The target was the nucleoid-associated protein AXE80_03660 from Wenyingzhuangia, in a sequence that may be one domain of it. Its site was largely helical, drew on stretches near both ends of the chain, and mixed hydrophobic side chains with charged ones. The binder was a nanobody (VHH).

Target sequence: MFGDMSKMMSQLQDAKKNVEEAKLRLNDILIESNSGNGLINITITASKQVKKIDVNENLLSDKEALEDYLILALNEAITKADKIQEQEMAIAAKKGMDFGL

Starting nanobody: QLQLVETGGGLVKPGGSLRLSCVVSGFTSSVNIDAWVRQAPGKELEWVSNITDVGDSIDYADSVKGRFTISTDNAKNTLYLQMSSLKPEDTAVYYCARFDFSMTSFGVYWGQGTQVTVSS

Predicted structure:
């Protein structure tokens, strides 16, 4: 049974540390997205750093399609990154909070 | 700024039931862990229960398992503690707390507490 406020504050500090470490590891998680049935492929980190944009040569003559597919692929990658960020932070926080043990 | 307000405490006979509510207002992040913590007269704070913001992980202190149920209603930004089969040793001030995690910050927020008294 946990009944000491000092222990709770120590567990909160551990949870905070675990979350900060998880944030750093987001740089190592790669997320891929595509659009135009694979005509554009984008790789970003879960920390939202763009690593690679691969554009099929067939799009180079169609500026409007290229721009539209870039927006779609980037927004998908960012949405995936947000979800992974939330998941990784939640896991790290729970591990540090060890309630009830 | 984030504020938590507990309600629902009161006087109840042993074996009775109460439902505590904690209304959360203000800005909050997308990753939260909510908890109920209590303090009996002359005693240290005791963790009671916690729940993640999506309800996928729930834990209880052994002293309340099977009698208390934690839940949330995200549409109302409200945390609940349903207490049943109450005992005199459940007498305490009950606090809700939120542990708020974002990419840029970490916050701990407490309510003012609500008194629960279990007595004949």
């Amino acid at each position: 049974m946990f009944g000491d406020m000092s222990k709770m504050m120590s567990q909160l500090q551990d949870a905070k540390k675990n979350v900060e470490e998880a944030k750093l590891r987001l740089n190592d998680i790669l997320i891929e997205s595509n659009s135009g049935n694979g005509l554009i492929n984008i790789t970003i980190t879960a920390s939202k750093q763009v690593k690679k944009i691969d554009v099929n040569e067939n799009l180079l003559s169609d500026k409007e399609a290229l721009e539209d597919y870039l927006i779609l692929a980037l927004n998908e990658a960012i949405t995936k990154a947000d979800k992974i960020q939330e998941q990784e932070m939640a896991i790290a926080a729970k591990k540090g909070m060890d309630f009830g043990l | 700024q984030l504020q938590l307000v507990e309600t629902g405490g009161g006087l109840v006979k042993p074996g009775g039931s109460l439902r505590l509510s904690c209304v959360v207002s203000g800005f909050t992040s997308s990753v939260n862990i909510d908890a109920w913590v209590r303090q009996a007269p002359g005693k240290e704070l005791e963790w009671v229960s916690n729940i993640t913001d999506v309800g996928d992980s729930i834990d209880y202190a052994d002293s309340v398992k099977g009698r208390f149920t934690i839940s949330t209603d995200n549409a109302k930004n409200t945390l609940y503690l349903q207490m049943s089969s109450l005992k005199p040793e459940d007498t305490a001030v009950y606090y809700c707390a939120r542990f708020d995690f974002s990419m840029t910050s970490f916050g701990v927020y407490w309510g003012q507490g609500t008194q629960v008294t279990v007595s004949s």

All structures and effects on binding were computed, not measured, and each verdict reflected how a structure prediction model judged the interface. Each round made one substitution in the incumbent, the best design up to that point.

## Round 1: p.Thr104Pro

In predicted binding, p.Thr104Pro against the starting design gave the advantage to the start. Thr104, in CDR3, had only grazed target Lys23, and the variant could not be placed reliably on the target. Proline may have distorted the loop, but the contacts did not establish a cause.

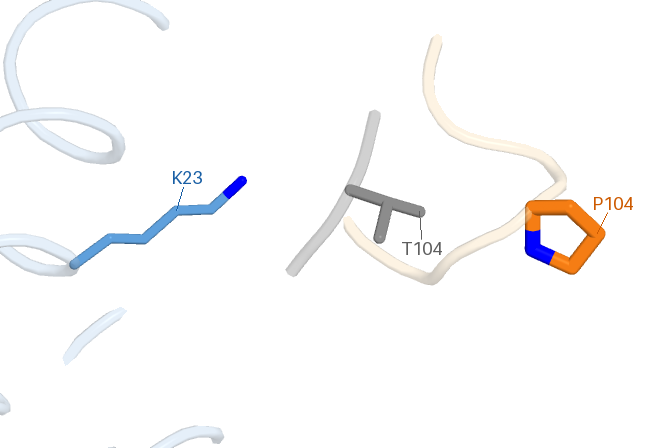
The p.Thr104Pro variant laid onto the earlier pose, with the old side chain gray, the new one orange and target Lys23 blue. In every panel, a dashed line is a polar contact in that particular model; only those that persist from model to model count as bonds in the text.

## Round 2: p.Phe101Val

Per the model, p.Phe101Val probably lowered affinity for the target. In CDR3, Phe101 had rested against target Ala15, Val19 and Ala93, spanning both stretches of the site. The variant yielded no trustworthy pose, perhaps because valine was too short to fill that hydrophobic space.

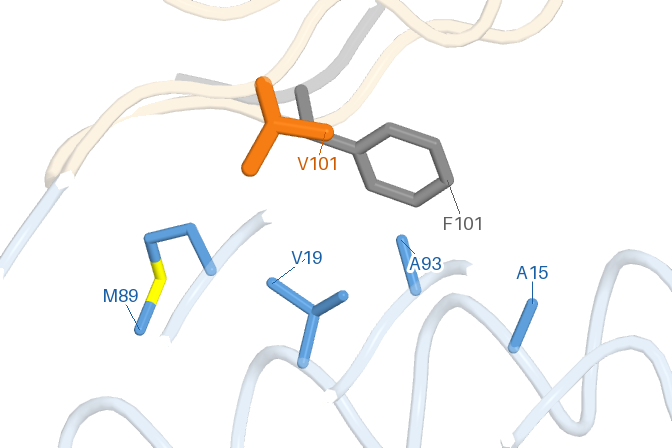
Close-up of p.Phe101Val with target Ala15, Val19, Met89 and Ala93.

## Round 3: p.Phe101Trp

With p.Phe101Trp introduced, the computed verdict for binding was impairment. Again the model found no dependable arrangement of the complex. The larger indole may have crowded target Ala15, Val19 and Ala93, which together with the valine result suggested a space sensitive to size and shape.

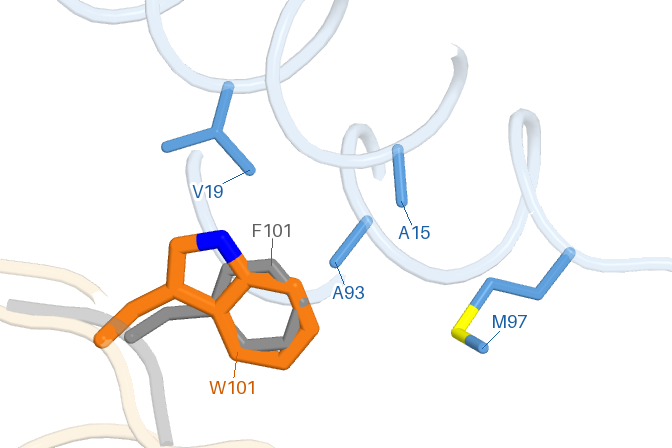
Close-up of p.Phe101Trp with target Ala15, Val19, Ala93 and Met97.

## Round 4: p.Asp56Leu

Relative to the incumbent, p.Asp56Leu was predicted to bind about the same. Asp56 in CDR2 had formed a salt bridge with target Lys94, whereas leucine made no lasting contact. That bridge apparently contributed little, and the substitution was not kept.

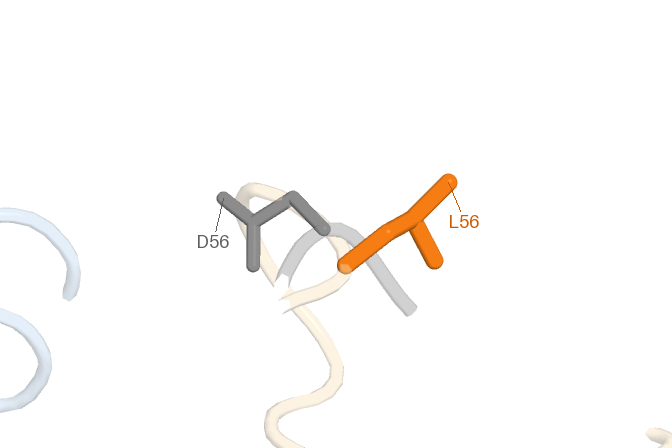
Close-up of p.Asp56Leu, the old binder laid onto the new pose, with no target residue near enough to draw.

## Round 5: p.Thr104Gln

Between p.Thr104Gln and the incumbent, modelled binding favored the incumbent, still the starting design. The variant's placement was uncertain, and threonine's light touch on target Lys23 did not explain the loss. Since both proline and glutamine fared worse, Thr104 may have helped to shape CDR3.

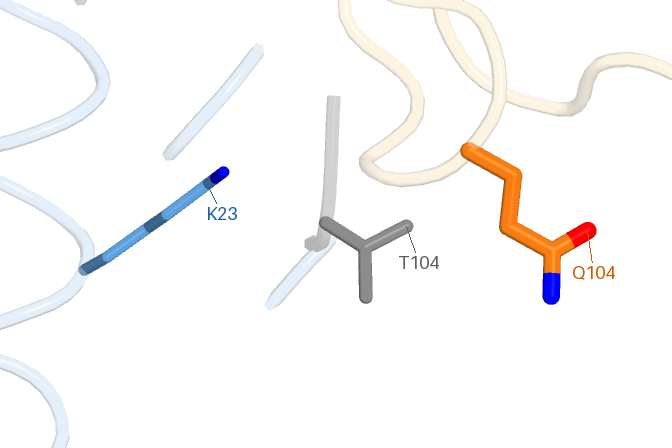
The p.Thr104Gln variant laid onto the earlier pose, beside target Lys23.

## Round 6: p.Gly55Ile

According to the model, p.Gly55Ile probably boosted affinity by a large margin, and the variant became the incumbent. Gly55 in CDR2 had made no stable contact, while isoleucine lay against target Gln87, Ala90, Ile91 and Lys94. A branched hydrocarbon plausibly covered a helix face that glycine had left bare.

The pose also shifted. Target Lys94 gained hydrogen bonds from binder Asn50 and Ser57, and exchanged its salt bridge to binder Asp56 for one to Asp59. Binder Val37 lost contact with target Met8. Some of the benefit may have come from this rearrangement.

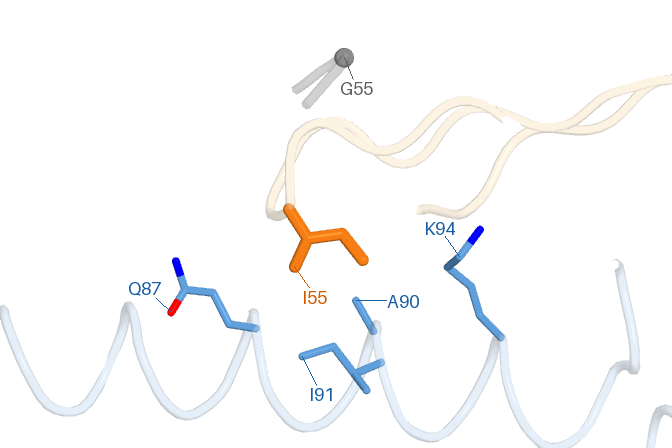
Close-up of p.Gly55Ile, the old binder laid onto the new pose, with target Gln87, Ala90, Ile91 and Lys94.

## Round 7: p.Phe101Ile

When p.Phe101Ile was introduced, the predicted verdict was improved binding, and it was carried forward. In the shifted pose, Phe101 had contacted target Met89, Ala90 and Ala93; isoleucine instead met Val19 and Met89. Binder Ile33 moved from target Ala93 and Lys94 to Met97.

A medium-sized aliphatic side chain seemed to suit this space. Valine and tryptophan had been tried before the pose shifted, however, so the comparison with them was indirect.

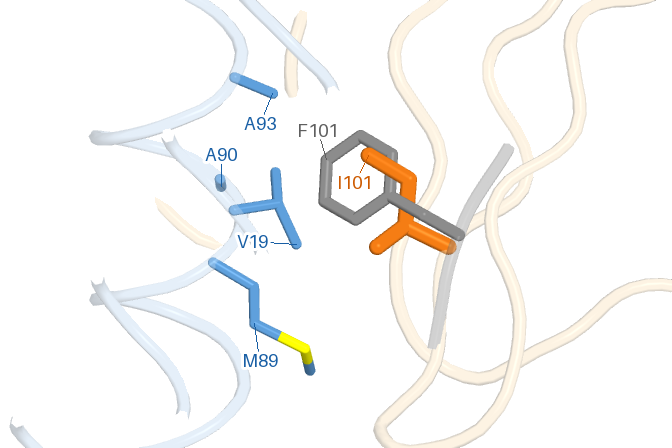
Close-up of p.Phe101Ile with target Val19, Met89, Ala90 and Ala93.

## Round 8: p.Phe99Ile

Compared with the incumbent, p.Phe99Ile was expected to bind better, and it was kept. This CDR3 position touched target Leu12 and Met97 both before and after, and binder Val108 gained contact with Leu12. The smaller side chain may have preserved the hydrophobic packing while letting Val108 settle closer.

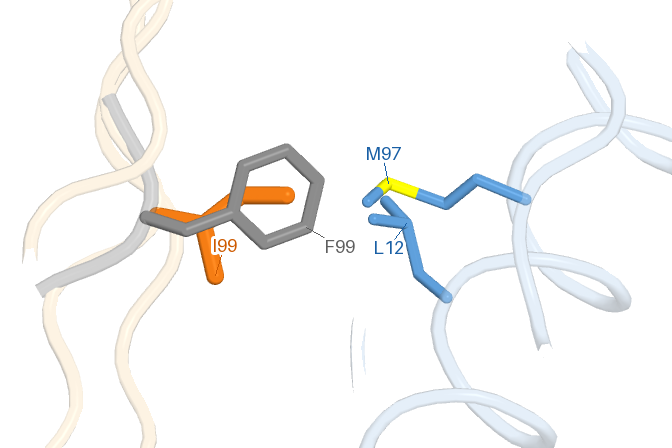
Close-up of p.Phe99Ile with target Leu12 and Met97.

## Round 9: p.Ile33Trp

For p.Ile33Trp versus the incumbent, the computed binding advantage went to the incumbent. Ile33 in CDR1 had touched target Met97, and tryptophan reached target Lys94 and Phe99 as well. Binder Val54 gained target Ala90, but Lys94 lost its hydrogen bond from binder Asn50 and its packing with Ile55. The bulky ring probably disrupted more useful interactions than it added.

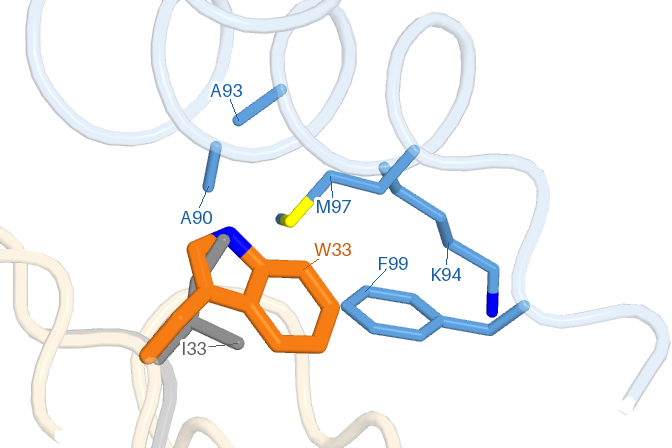
Close-up of p.Ile33Trp with target Ala90, Ala93, Lys94, Met97 and Phe99.

## Round 10: p.Ser102Phe

The model indicated that p.Ser102Phe probably reduced affinity. The backbone hydrogen bond from this CDR3 position to target Lys23 survived, but the ring found no partner. Binder Ile33 gained target Ala93, while binder Asp59 lost its packing against target Phe99 and binder Met103 parted from target Gln85. The added bulk may have displaced the loop.

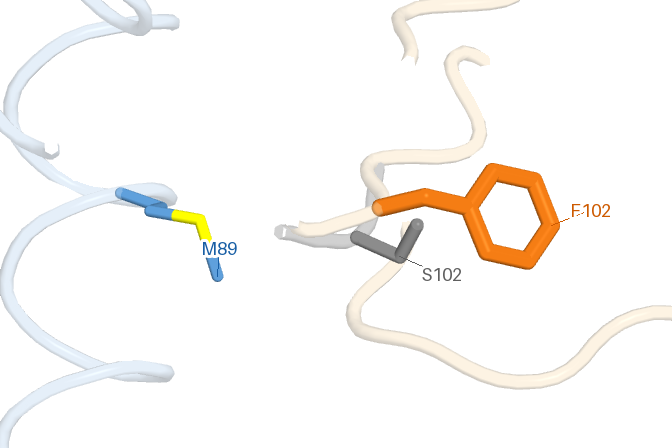
Close-up of p.Ser102Phe with target Met89.

## Round 11: p.Ser30Thr

With p.Ser30Thr in place, the modelled verdict for binding was essentially no change, and serine stayed. Either residue at this CDR1 position leaned on target Glu86, and the extra methyl group brought no new contact.

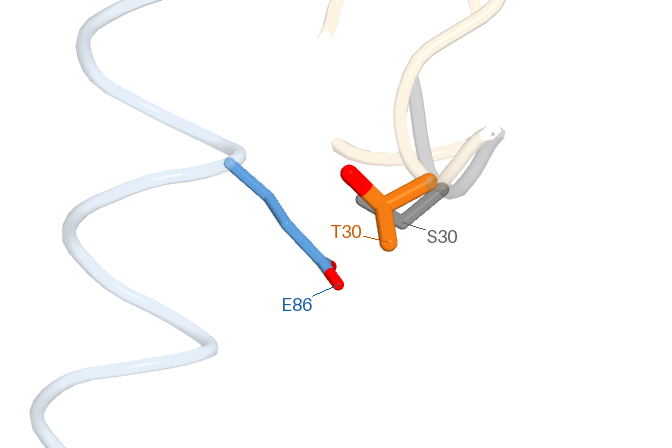
Close-up of p.Ser30Thr with target Glu86.

## Round 12: p.Ser30Asn

Next to the incumbent, p.Ser30Asn was predicted to bind about equally well and was not adopted. Asparagine replaced serine's packing against target Glu86 with a hydrogen bond. Such a bond competes with water, which may explain why it brought no clear gain.

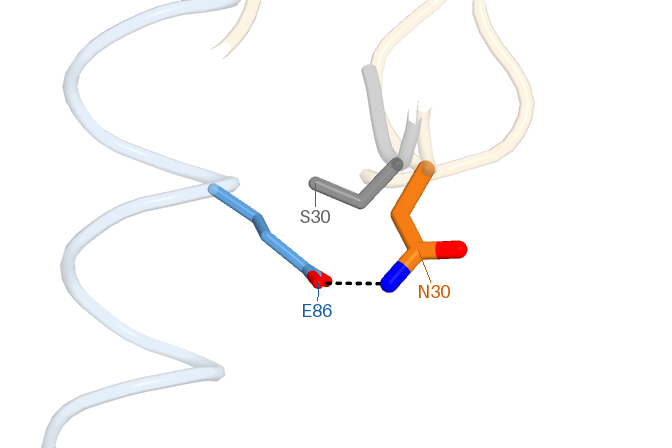
Close-up of p.Ser30Asn with target Glu86.

## Round 13: p.Ile55Leu

In computed binding, p.Ile55Leu against the incumbent was roughly a tie, so Ile55 remained. Leucine kept the contacts with target Gln87, Ala90 and Ile91 but dropped Lys94. Hydrophobic coverage of this helix face appeared to matter more than where the side chain branched.

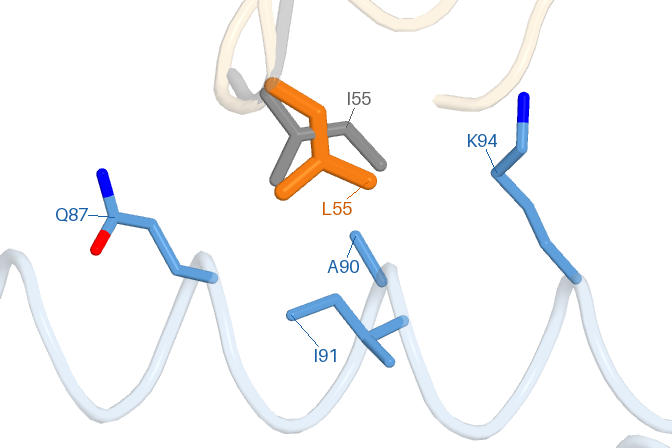
Close-up of p.Ile55Leu with target Gln87, Ala90, Ile91 and Lys94.

## Round 14: p.Phe106Leu

By the model's estimate, p.Phe106Leu probably weakened affinity. Leucine at this CDR3 position still met target Ala15, Lys16 and Val19, but contacts changed elsewhere. Binder Ile33 slid from target Met97 to Ala93 and Lys94, binder Trp47 left target Leu12, and binder Asp59 left target Phe99. The broad aromatic ring may have helped hold the whole interface in register.

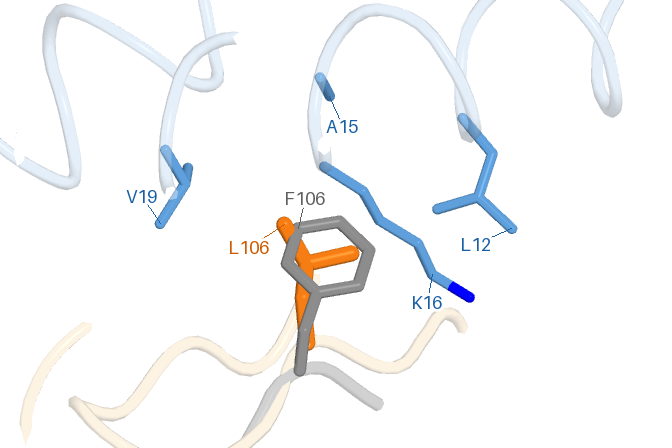
Close-up of p.Phe106Leu with target Leu12, Ala15, Lys16 and Val19.

## Round 15: p.Asn50Met

Once p.Asn50Met was introduced, the prediction for binding was no appreciable change, and Asn50 was retained. Methionine at this CDR2 position gave up the hydrogen bond to target Lys94, stayed against target Phe99 and added Met97. The new nonpolar contact plausibly offset the lost polar one.

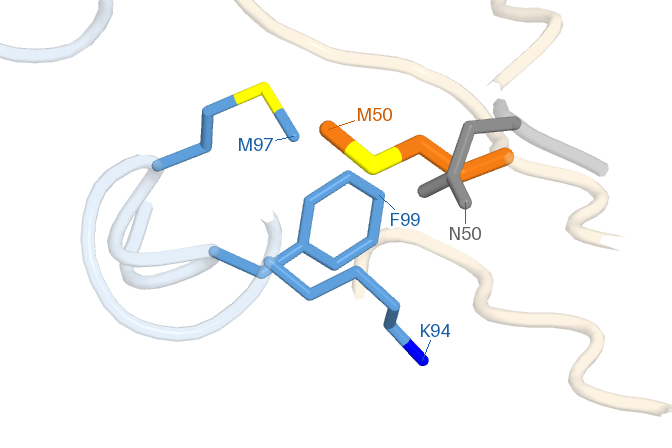
Close-up of p.Asn50Met with target Lys94, Met97 and Phe99.

## Round 16: p.Val54Ile

Relative to the incumbent, p.Val54Ile was modelled as binding much the same, and valine stayed. Both side chains at this CDR2 position rested on target Glu86, a charged neighbor that presumably offered little to an extra carbon.

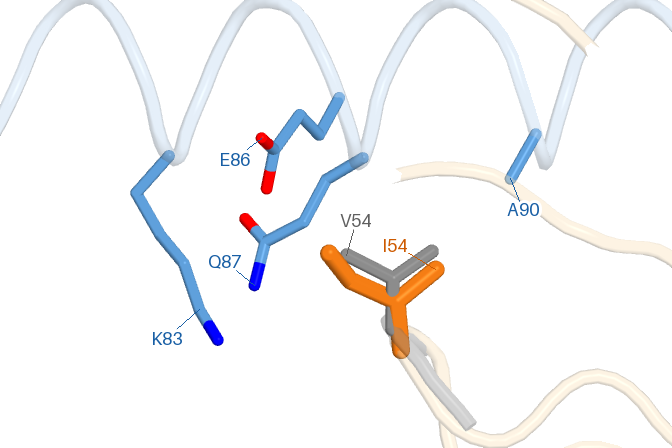
Close-up of p.Val54Ile with target Lys83, Glu86, Gln87 and Ala90.

## The final design and the target's preferences

The best design of the series was p.Gly55Ile + p.Phe99Ile + p.Phe101Ile. It ranked far above the start in predicted binding, and its interface was modelled with confidence.

Final nanobody: QLQLVETGGGLVKPGGSLRLSCVVSGFTSSVNIDAWVRQAPGKELEWVSNITDVIDSIDYADSVKGRFTISTDNAKNTLYLQMSSLKPEDTAVYYCARIDISMTSFGVYWGQGTQVTVSS

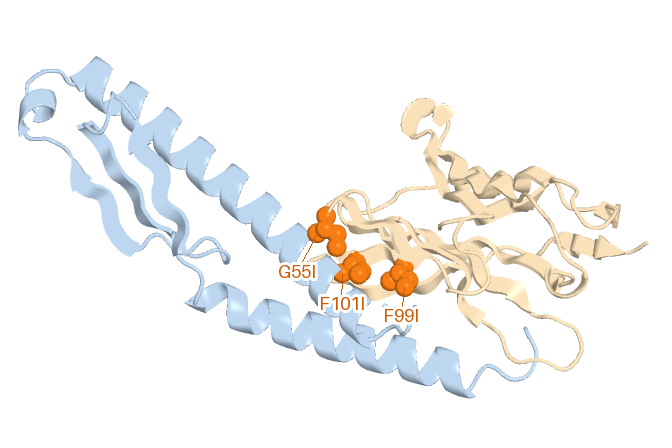
The whole final complex, with the target pale blue, the binder pale orange and the side chains that differ from the start as orange spheres.

The predictions favored hydrophobic side chains sized to each part of the site. Binder position 55 did well with isoleucine or leucine against the target helix around Ala90 and Ile91. With Ile55 present, isoleucine outperformed phenylalanine at binder position 101, between target Val19 and Met89, and at 99, against target Leu12 and Met97. Binder position 106 instead preferred phenylalanine to leucine.

Binder Met103 and the framework residues Leu45, Trp47 and Trp110 supplied further packing, though none was varied. Polar contacts centered on target Lys94, held by binder Asn50, Ser57 and Asp59, and on target Lys23, held by the CDR3 backbone. Binder positions 30, 50, 54 and 56 tolerated the substitutions tried without benefiting from them.

The predictions argued against tryptophan at binder position 33 and phenylalanine at 102. In the starting design, they also disfavored valine or tryptophan at 101, and proline or glutamine in place of Thr104.